# Fitting a minibinder to an RNase H domain

The surface this binder covers is a patch of helices, a loop and a short strand on an RNase H type-1 domain-containing protein from Planctomycetota. Facing it is an 86-residue minibinder. Every structure and binding outcome here is a computational prediction, not a measurement.

Target sequence: MSDKAGKDVSTINKRFDFLIVNVDGASKGNPGEAGIGVAVFDKDLNVLQESCEYIGVATNNIAEYKALILGVKLAIKFNAKNTLFKSDSELLVKQVMGEYRVKNPQLMCLFTEAQSLLGKLPEWVIKHVPREENREADLLANKGVEMSAGNR

Starting binder: MSEERFISFEGAVNILENNLRNMVKAGFSVDEIVRMLKNFRGNFKGYFSDEELDEIFKEALERALKREGDERKRRILEEVRKRIFE

In silico complex, binder last:
């Protein structure tokens, strides 16, 4: 029996138990014209959102970090209880997990920003995946690179 | 977006707490987590003294232990704390 003239209260507080967030950065050269891509899925692998962006001239590792930062911002937007981040960058995943040191000052700034944003999520994990398991994010990142070329 | 270029004591505690919780969740060993703490010290030695890093480690471990309800995972974190400070 609805108390609010037929409004469904259960849909007002939509919350995802589990999000999957694939992230990827791409550049044409290292450094070179760079783009980032993020694909957000629910637990059943339905696409909830896709984003891509041109980020200027950057190294591959800078692009990977900026893609993660965008992915974390999107995960915060969806208010998920649990978030699984997937990246095909072993360096990124191991640095975020603390297995590798971050020595590059520019990467240290991005690392710190990523961790600050991750701290706003209730629960999250990041995993390294093969490139073939990151295809949507890879395509989005390359689309971001192409947006720079088309920015006429 | 460059406002996070500088890390505070609280920011460092938050980063380390997240790393501790994620590594325990992912099944990392005590040795692997202790190695991560050594890497953390190296990553942040230009920002903090060794004494400040010790305080950061203590606070992050305390927070991770308070939030961890799984007994096996708590035991891993307790052993890490012993290896670092005892």
């Amino acid at each position: 029996m609805s108390d609010k003239a037929g409004k469904d209260v259960s849909t007002i507080n939509k919350r995802f138990d589990f999000l999957i967030v694939n992230v990827d950065g791409a550049s044409k050269g290292n450094p070179g014209e760079a783009g980032i891509g993020v694909a957000v899925f629910d637990k059943d692998l339905n696409v909830l959102q896709e984003s891509c962006e041109y980020i200027g001239v950057a190294t591959n590792n800078i692009a990977e970090y900026k893609a993660l930062i965008l992915g974390v911002k999107l995960a915060i937007k969806f208010n998920a209880k649990n978030t699984l981040f997937k990246s095909d960058s072993e360096l990124l995943v191991k640095q975020v997990m603390g297995e590798y040191r971050v020595k590059n000052p520019q990467l240290m700034c991005l690392f710190t920003e990523a961790q600050s944003l991750l701290g706003k999520l209730p629960e999250w994990v990041i995993k390294h995946v093969p490139r073939e398991e990151n295809r949507e994010a890879d395509l989005l990142a390359n689309k971001g690179v192409e947006m720079s070329a088309g920015n006429r | 977006m460059s406002e996070e270029r500088f890390i505070s004591f609280e920011g460092a505690v938050n980063i380390l707490e997240n790393n501790l919780r994620n590594m325990v969740k992912a099944g990392f060993s005590v040795d692997e987590i202790v190695r991560m703490l050594k890497n953390f010290r190296g990553n942040f030695k230009g920002y903090f003294s060794d004494e400040e890093l010790d305080e950061i480690f203590k606070e992050a471990l305390e927070r991770a232990l308070k939030r961890e309800g799984d007994e096996r995972k708590r035991r891993i974190l307790e052993e890490v704390r012993k290896r670092i400070f005892e």

Each step changes the parent, meaning the best design so far. All changes are to the binder, and every residue numbered above 86 belongs to the target.

## Step 1

Q: Is it an upgrade to put glutamate in place of Arg5, isoleucine in place of Arg21 and leucine in place of Phe44?

A: No, a large predicted downgrade, with no reliable binding pose. In the parent, Arg5 rests on target Cys109, Arg21 forms a salt bridge with Glu123, and Phe44 lies against Phe111. Losing either the charge pair or the ring could matter.

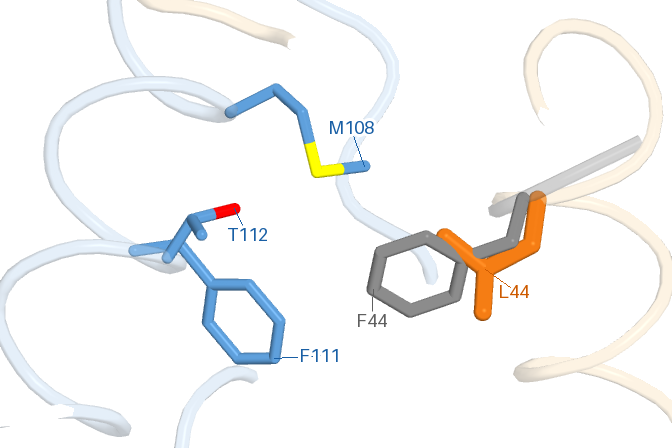
Leucine (orange) in place of Phe44 (gray), overlaid on the parent's pose beside target Met108, Phe111 and Thr112 (blue). Each close-up shows one of several predicted models, with close polar atoms joined by dashes; the discussion ignores those that don't recur across predictions.

## Step 2

Q: How would you categorise histidine in place of Glu4, glutamate in place of Asn19 and glutamine in place of Asn43?

A: Strongly affinity-reducing in the model, which finds no convincing complex. Glu4 and Asn19 only graze the target, but Asn43, on the second helix, hydrogen-bonds to the Val102 backbone. Glutamine may be too long to do the same.

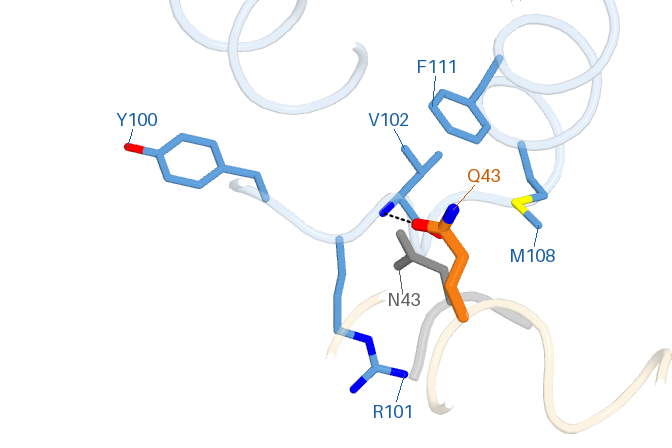
Glutamine in place of Asn43, near target Arg101, Val102 and Met108.

## Step 3

Q: What do glycine in place of Asn22, phenylalanine in place of Met23 and tyrosine in place of Phe28 do to affinity?

A: They lower predicted affinity sharply, leaving the pose uncertain. Asn22 had rested on target Met97 and Phe28 on Glu99, with Met23 brushing both. Glycine removes a side chain and may loosen the first helix.

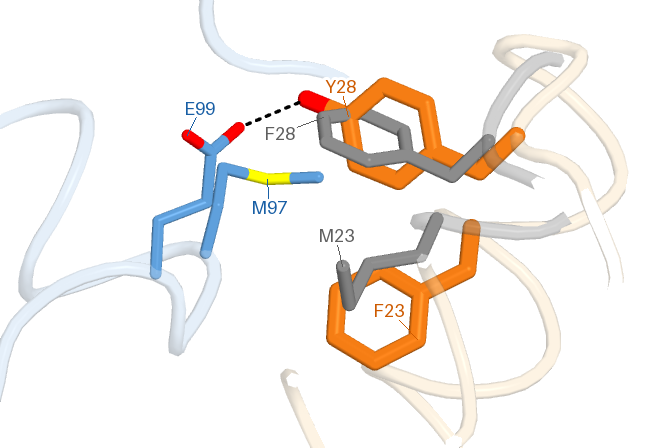
Tyrosine in place of Phe28 and phenylalanine in place of Met23, by target Met97 and Glu99.

## Step 4

Q: What are arginine in place of Asn19, tyrosine in place of Arg21 and arginine in place of Asn43 likely to do to binding?

A: Likely diminish it greatly; no dependable pose emerges. Tyrosine cannot replace the salt bridge to target Glu123, and arginine at 43 would put a positive charge beside Arg101.

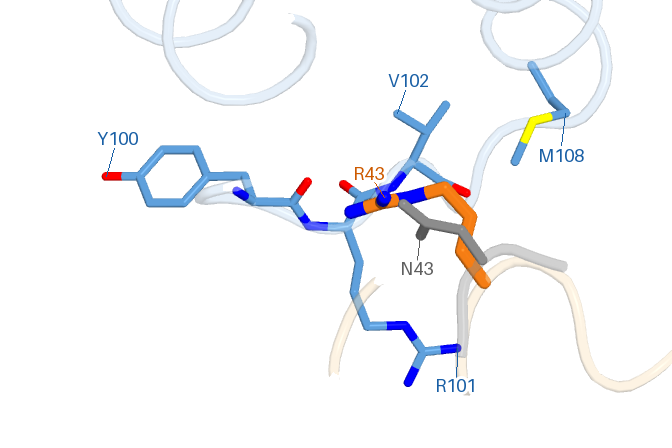
Arginine in place of Asn43, overlaid on the parent's pose near target Arg101 and Val102.

## Step 5

Q: How do valine in place of Glu4, leucine in place of Met36 and phenylalanine in place of Arg67 alter recognition of the target?

A: Predicted recognition worsens. Leu36 keeps methionine's contact with target Gly98 and adds Glu99, while positions 4 and 67 lose their faint contacts. The binder shifts: Phe40 and Asn18 gain packing, but Phe28 leaves Glu99 and Phe44 leaves Phe111, apparently a poor trade.

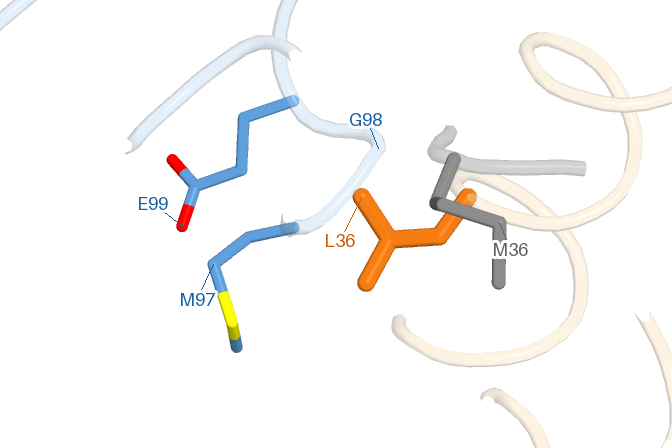
Leucine in place of Met36, beside target Met97, Gly98 and Glu99.

## Step 6

Q: Is it worth putting aspartate in place of Glu4, leucine in place of Phe44 and aspartate in place of Arg67?

A: Probably not; binding is predicted to fall steeply, and no pose is trustworthy. Positions 4 and 67 are peripheral, so suspicion falls on losing Phe44's ring against target Phe111, though nothing here isolates it.

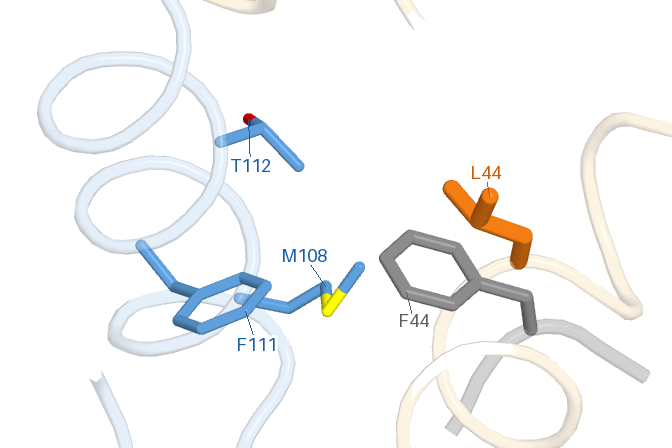
Leucine in place of Phe44, near target Met108, Phe111 and Thr112.

## Step 7

Q: Are valine in place of Ile15, valine in place of Asn19 and leucine in place of Phe28 an upgrade?

A: No, a major downgrade in the model, which cannot place the binder reliably. The side chains resting on target Gln115 and Glu99, at 15 and 28, both shrink. Valine is also a poor helix former, and the first helix receives two.

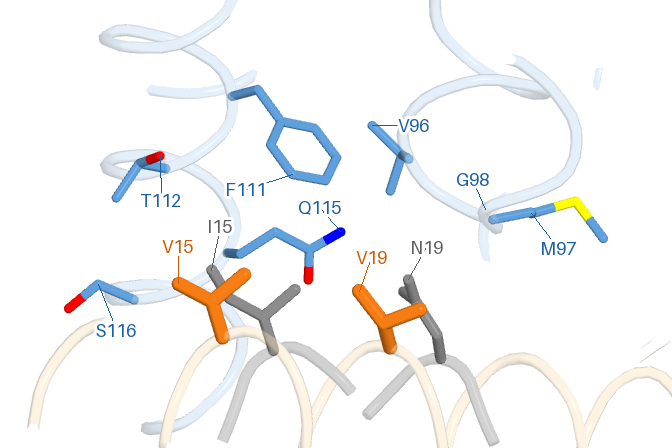
Valine in place of Ile15 and Asn19, near target Val96, Met97 and Gln115.

## Step 8

Q: How would you classify leucine in place of Asn19, isoleucine in place of Asn22 and tyrosine in place of Asn43?

A: Heavily affinity-reducing, by prediction, with no settled pose. Positions 19 and 22 turn greasy beside target Met97, which seems reasonable, but a bulky ring at 43 probably cannot reproduce asparagine's bond to Val102.

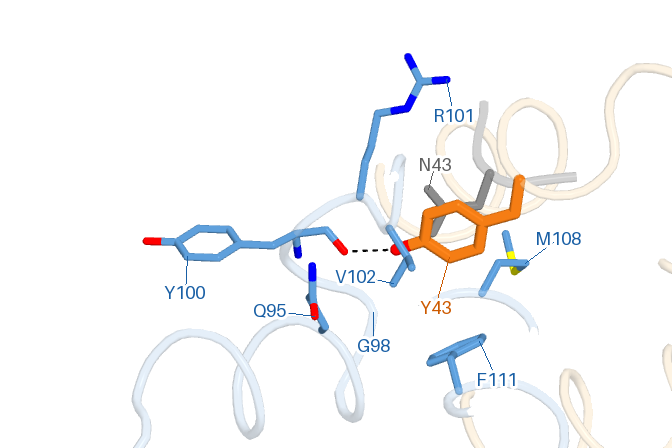
Tyrosine in place of Asn43, near target Arg101, Val102 and Met108.

## Step 9

Q: What do proline in place of Phe6, glutamine in place of Ala26 and tyrosine in place of Phe44 do to affinity?

A: They raise predicted affinity, and this becomes the parent. Neither Phe6 nor Ala26 had a stable contact; now Pro6, in the opening loop, rests on target Thr112, and Gln26 brushes Met97 and Val125. Tyr44 keeps a ring against Phe111 and also reaches Thr112. Any of the three could contribute.

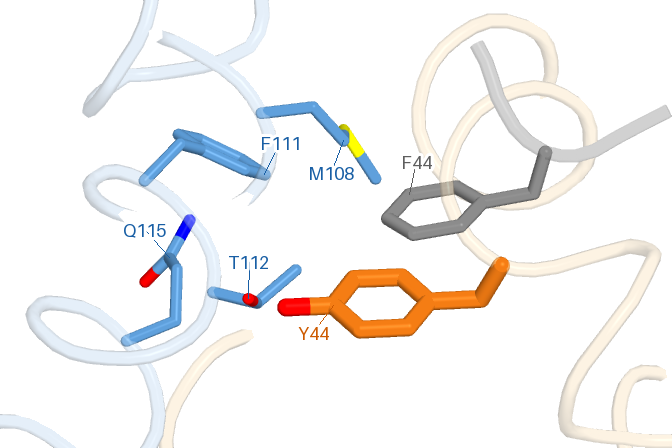
Tyrosine in place of Phe44, beside target Phe111 and Thr112.

## Step 10

Q: What is the likely effect on binding of alanine in place of Pro6, aspartate in place of Asn19 and arginine in place of Gln26?

A: Likely a severe loss, with no credible pose. Alanine gives up the proline ring that met target Thr112, and position 26 gains a charge. Asn19 in this parent hydrogen-bonds to the Val96 backbone, and aspartate has no side-chain hydrogen to donate.

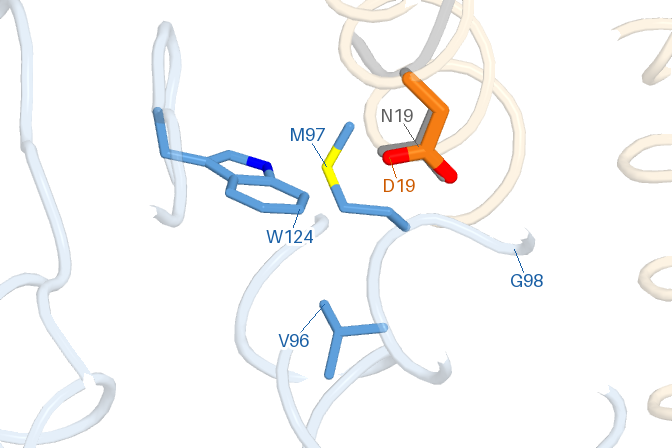
Aspartate in place of Asn19, near target Val96 and Met97.

## Step 11

Q: How does recognition change with phenylalanine in place of Asn19, tyrosine in place of Asn39 and valine in place of Asn43?

A: Modelled recognition becomes far worse, and the pose is unresolved. All three asparagines hydrogen-bond to target backbone: Asn19 at Val96, Asn39 at Gly98 and Glu99, and Asn43 at Val102. Removing them together probably costs the binder its grip on that stretch.

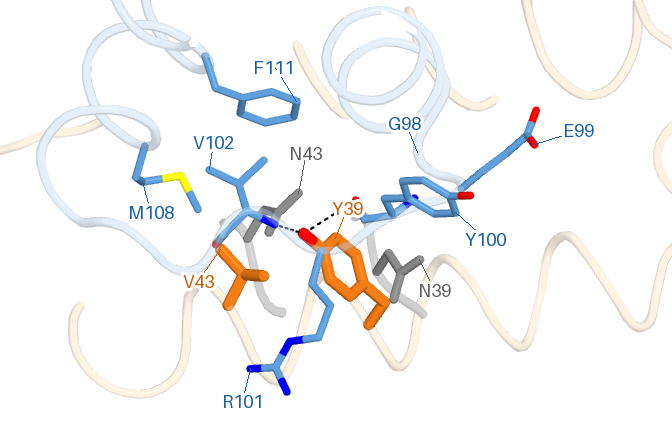
Tyrosine in place of Asn39 and valine in place of Asn43, along target Gly98 to Val102.

## Step 12

Q: Are threonine in place of Ile7, serine in place of Ile15 and aspartate in place of Gly42 worth it?

A: Probably not; weaker binding is predicted. Ile15 covered target Gln115, Leu118, Gly119 and Trp124, whereas serine offers only a hydrogen bond to Gln115. Thr7 keeps Ser116 but loses Gln115, and position 42 still just grazes Arg101. The lost hydrophobic packing plausibly outweighs the new bond.

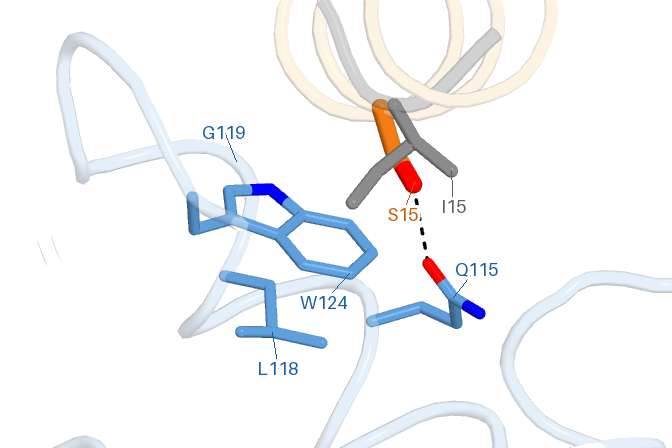
Serine in place of Ile15, near target Gln115, Leu118, Gly119 and Trp124.

## Step 13

Q: Do tyrosine in place of Arg21, histidine in place of Phe28 and methionine in place of Asn39 make an upgrade?

A: No, a big computed downgrade. The salt bridge to target Glu123 disappears, His28 leaves Glu99, and Met39 touches the loop without asparagine's backbone bonds. Met36 also slips off Gly98. A new bond from Gln26 to the Trp124 backbone apparently cannot compensate.

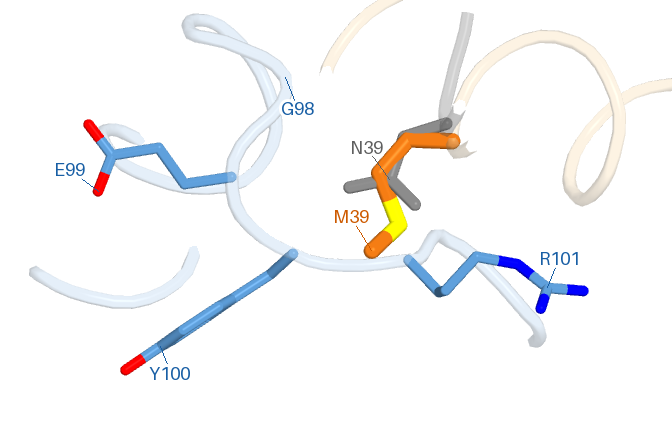
Methionine in place of Asn39, beside target Gly98, Glu99 and Arg101.

## Step 14

Q: How would you categorise leucine in place of Tyr44?

A: Affinity-reducing, according to the prediction. Tyrosine lay against target Phe111 and Thr112, while leucine holds no lasting contact. This lone change suggests that hydrophobicity is not enough here, and that a ring's reach and flat face matter.

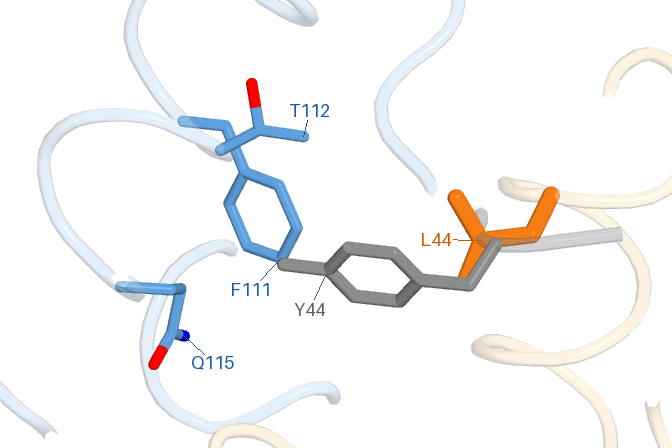
Leucine in place of Tyr44, near target Phe111 and Thr112.

## Step 15

Q: What does glutamate in place of Tyr44 do to affinity?

A: It lowers predicted affinity drastically, leaving no reliable pose. Besides removing the ring, it would set a charge against nonpolar target Phe111, which may be why it fares worse than leucine.

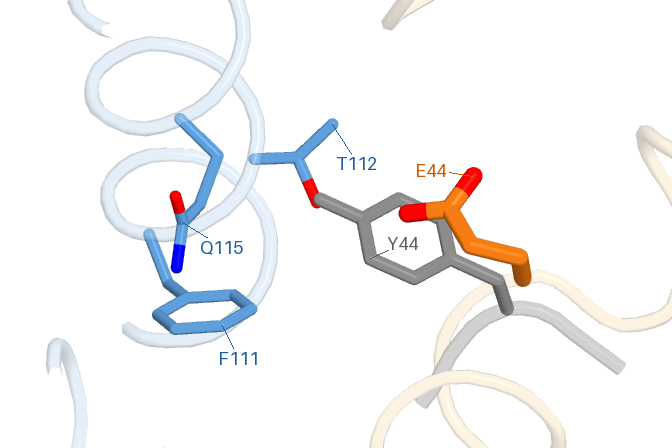
Glutamate in place of Tyr44, near target Phe111 and Thr112.

## Step 16

Q: What is arginine in place of Met36 likely to do to binding?

A: Likely enhance it greatly, making this the new parent. Methionine merely rested on target Gly98. Arginine keeps that contact, forms a salt bridge with Glu99 and hydrogen-bonds to the Met97 backbone. Elsewhere, Phe40 settles on Gly98 and Phe111, and Tyr47 on Met108. A long, positive hydrogen-bond donor seems well matched to this acidic spot.

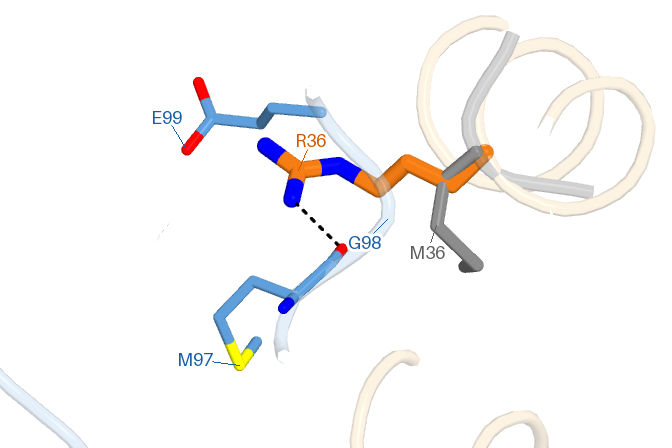
Arginine in place of Met36, beside target Met97, Gly98 and Glu99.

## Step 17

Q: How do leucine in place of Phe28, threonine in place of Phe40 and leucine in place of Tyr44 affect recognition?

A: Predicted recognition worsens dramatically. The three rings covered target Met97, Gly98, Met108 and Phe111, and Tyr44 also hydrogen-bonded to Thr112. Of their replacements, only Thr40 even brushes the target. The binder shifts, regaining Arg21's salt bridge with Glu123, but that appears no substitute for aromatic packing.

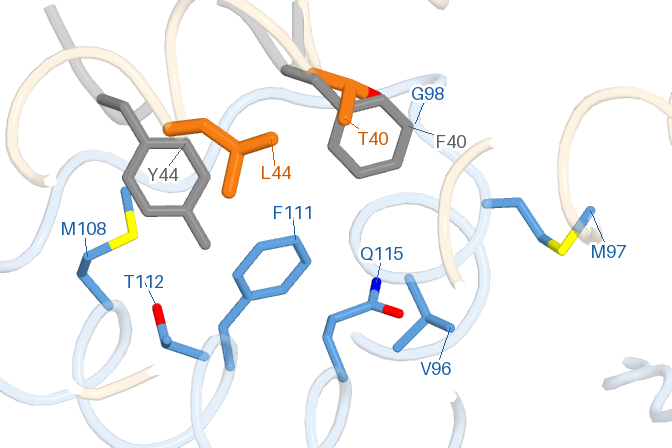
Threonine in place of Phe40 and leucine in place of Tyr44, near target Gly98, Met108 and Phe111.

## Step 18

Q: Is it worth trying leucine in place of Ala12, phenylalanine in place of Asn19 and leucine in place of Met23?

A: Probably, yes. A gain in binding is predicted, and this becomes the parent. Position 19 trades a hydrogen bond with target Gln115 for packing on Met97, which Leu23 also grazes; Leu12 makes no stable contact. Gln26 now bonds to the Trp124 backbone, and Phe40 swaps Gly98 for Gln115. Covering greasy Met97 may help, though the credit cannot be divided. Phe19 also appeared in step 11, so that loss may have come from its companions.

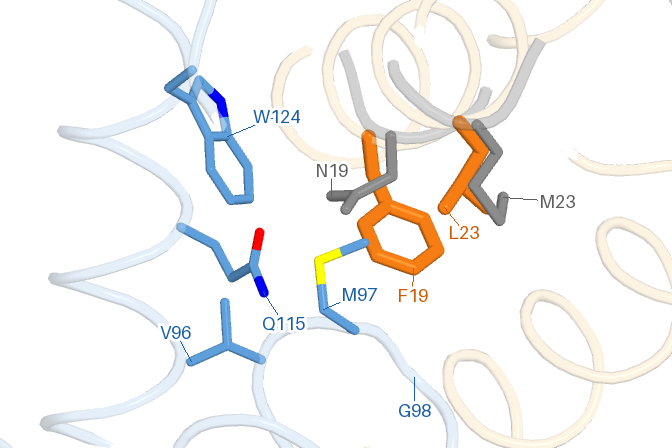
Phenylalanine in place of Asn19 and leucine in place of Met23, near target Met97 and Gln115.

## Step 19

Q: Are valine in place of Ile7, glutamate in place of Arg36 and asparagine in place of Gly42 an upgrade?

A: No, a steep predicted downgrade. Val7 still rests on target Thr112, but position 42 loses its backbone bond to Arg101. Glu36 forfeits both arginine's salt bridge and its hydrogen bond. Like charges now meet at Glu99, making this the likeliest cause.

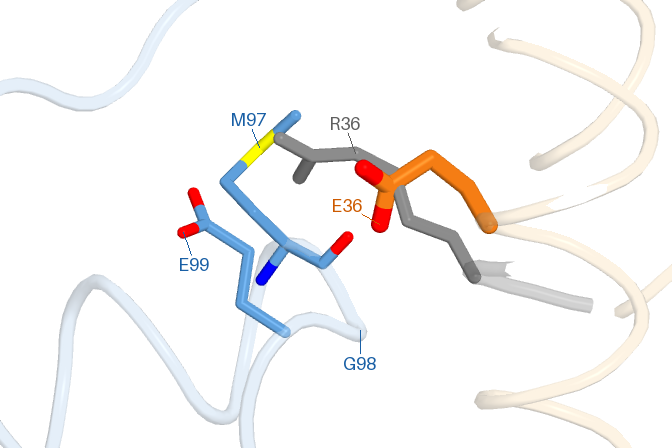
Glutamate in place of Arg36, beside target Met97, Gly98 and Glu99.

## The resulting binder

The best design comes from step 18 and carries the changes from steps 9 and 16. Its interface is confidently modelled, and its predicted binding is far better than the starting binder's.

Final binder: MSEERPISFEGLVNILENFLRNLVKQGFSVDEIVRRLKNFRGNYKGYFSDEELDEIFKEALERALKREGDERKRRILEEVRKRIFE

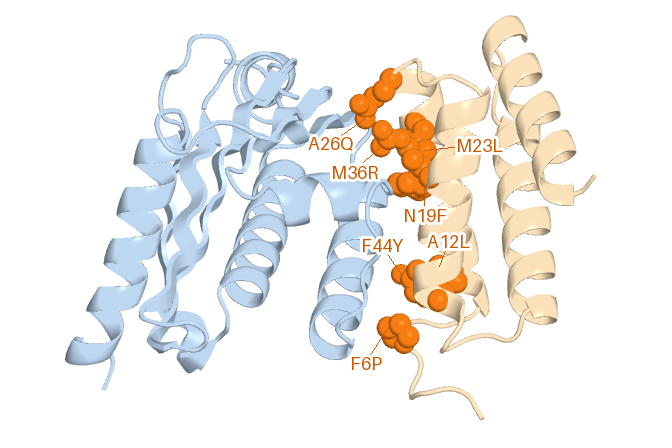
The final complex, with the target pale blue, the binder pale orange and side chains that differ from the start as orange spheres.

## What this target wants

The predictions favour a polar grip on the target's Gly98 to Val102 loop. That means arginine at binder position 36 to pair with Glu99, and asparagines at 39 and 43 to bond with the backbone. They also favour aromatic cover for the nonpolar surface alongside: Tyr44 and Phe40 on Phe111, and Phe19 and Phe28 on Met97. At the edges, Ile15 packs on Gln115, Pro6 and Ile7 meet Thr112, and Asn22, Lys25 and Gln26 make polar contacts around Glu123 and Trp124.

The models disfavour acids at 36 or 44, smaller replacements for the rings or Ile15, and replacing Asn39 or Asn43. The evidence is firmest for Arg36 and Tyr44, the only positions tested by single changes.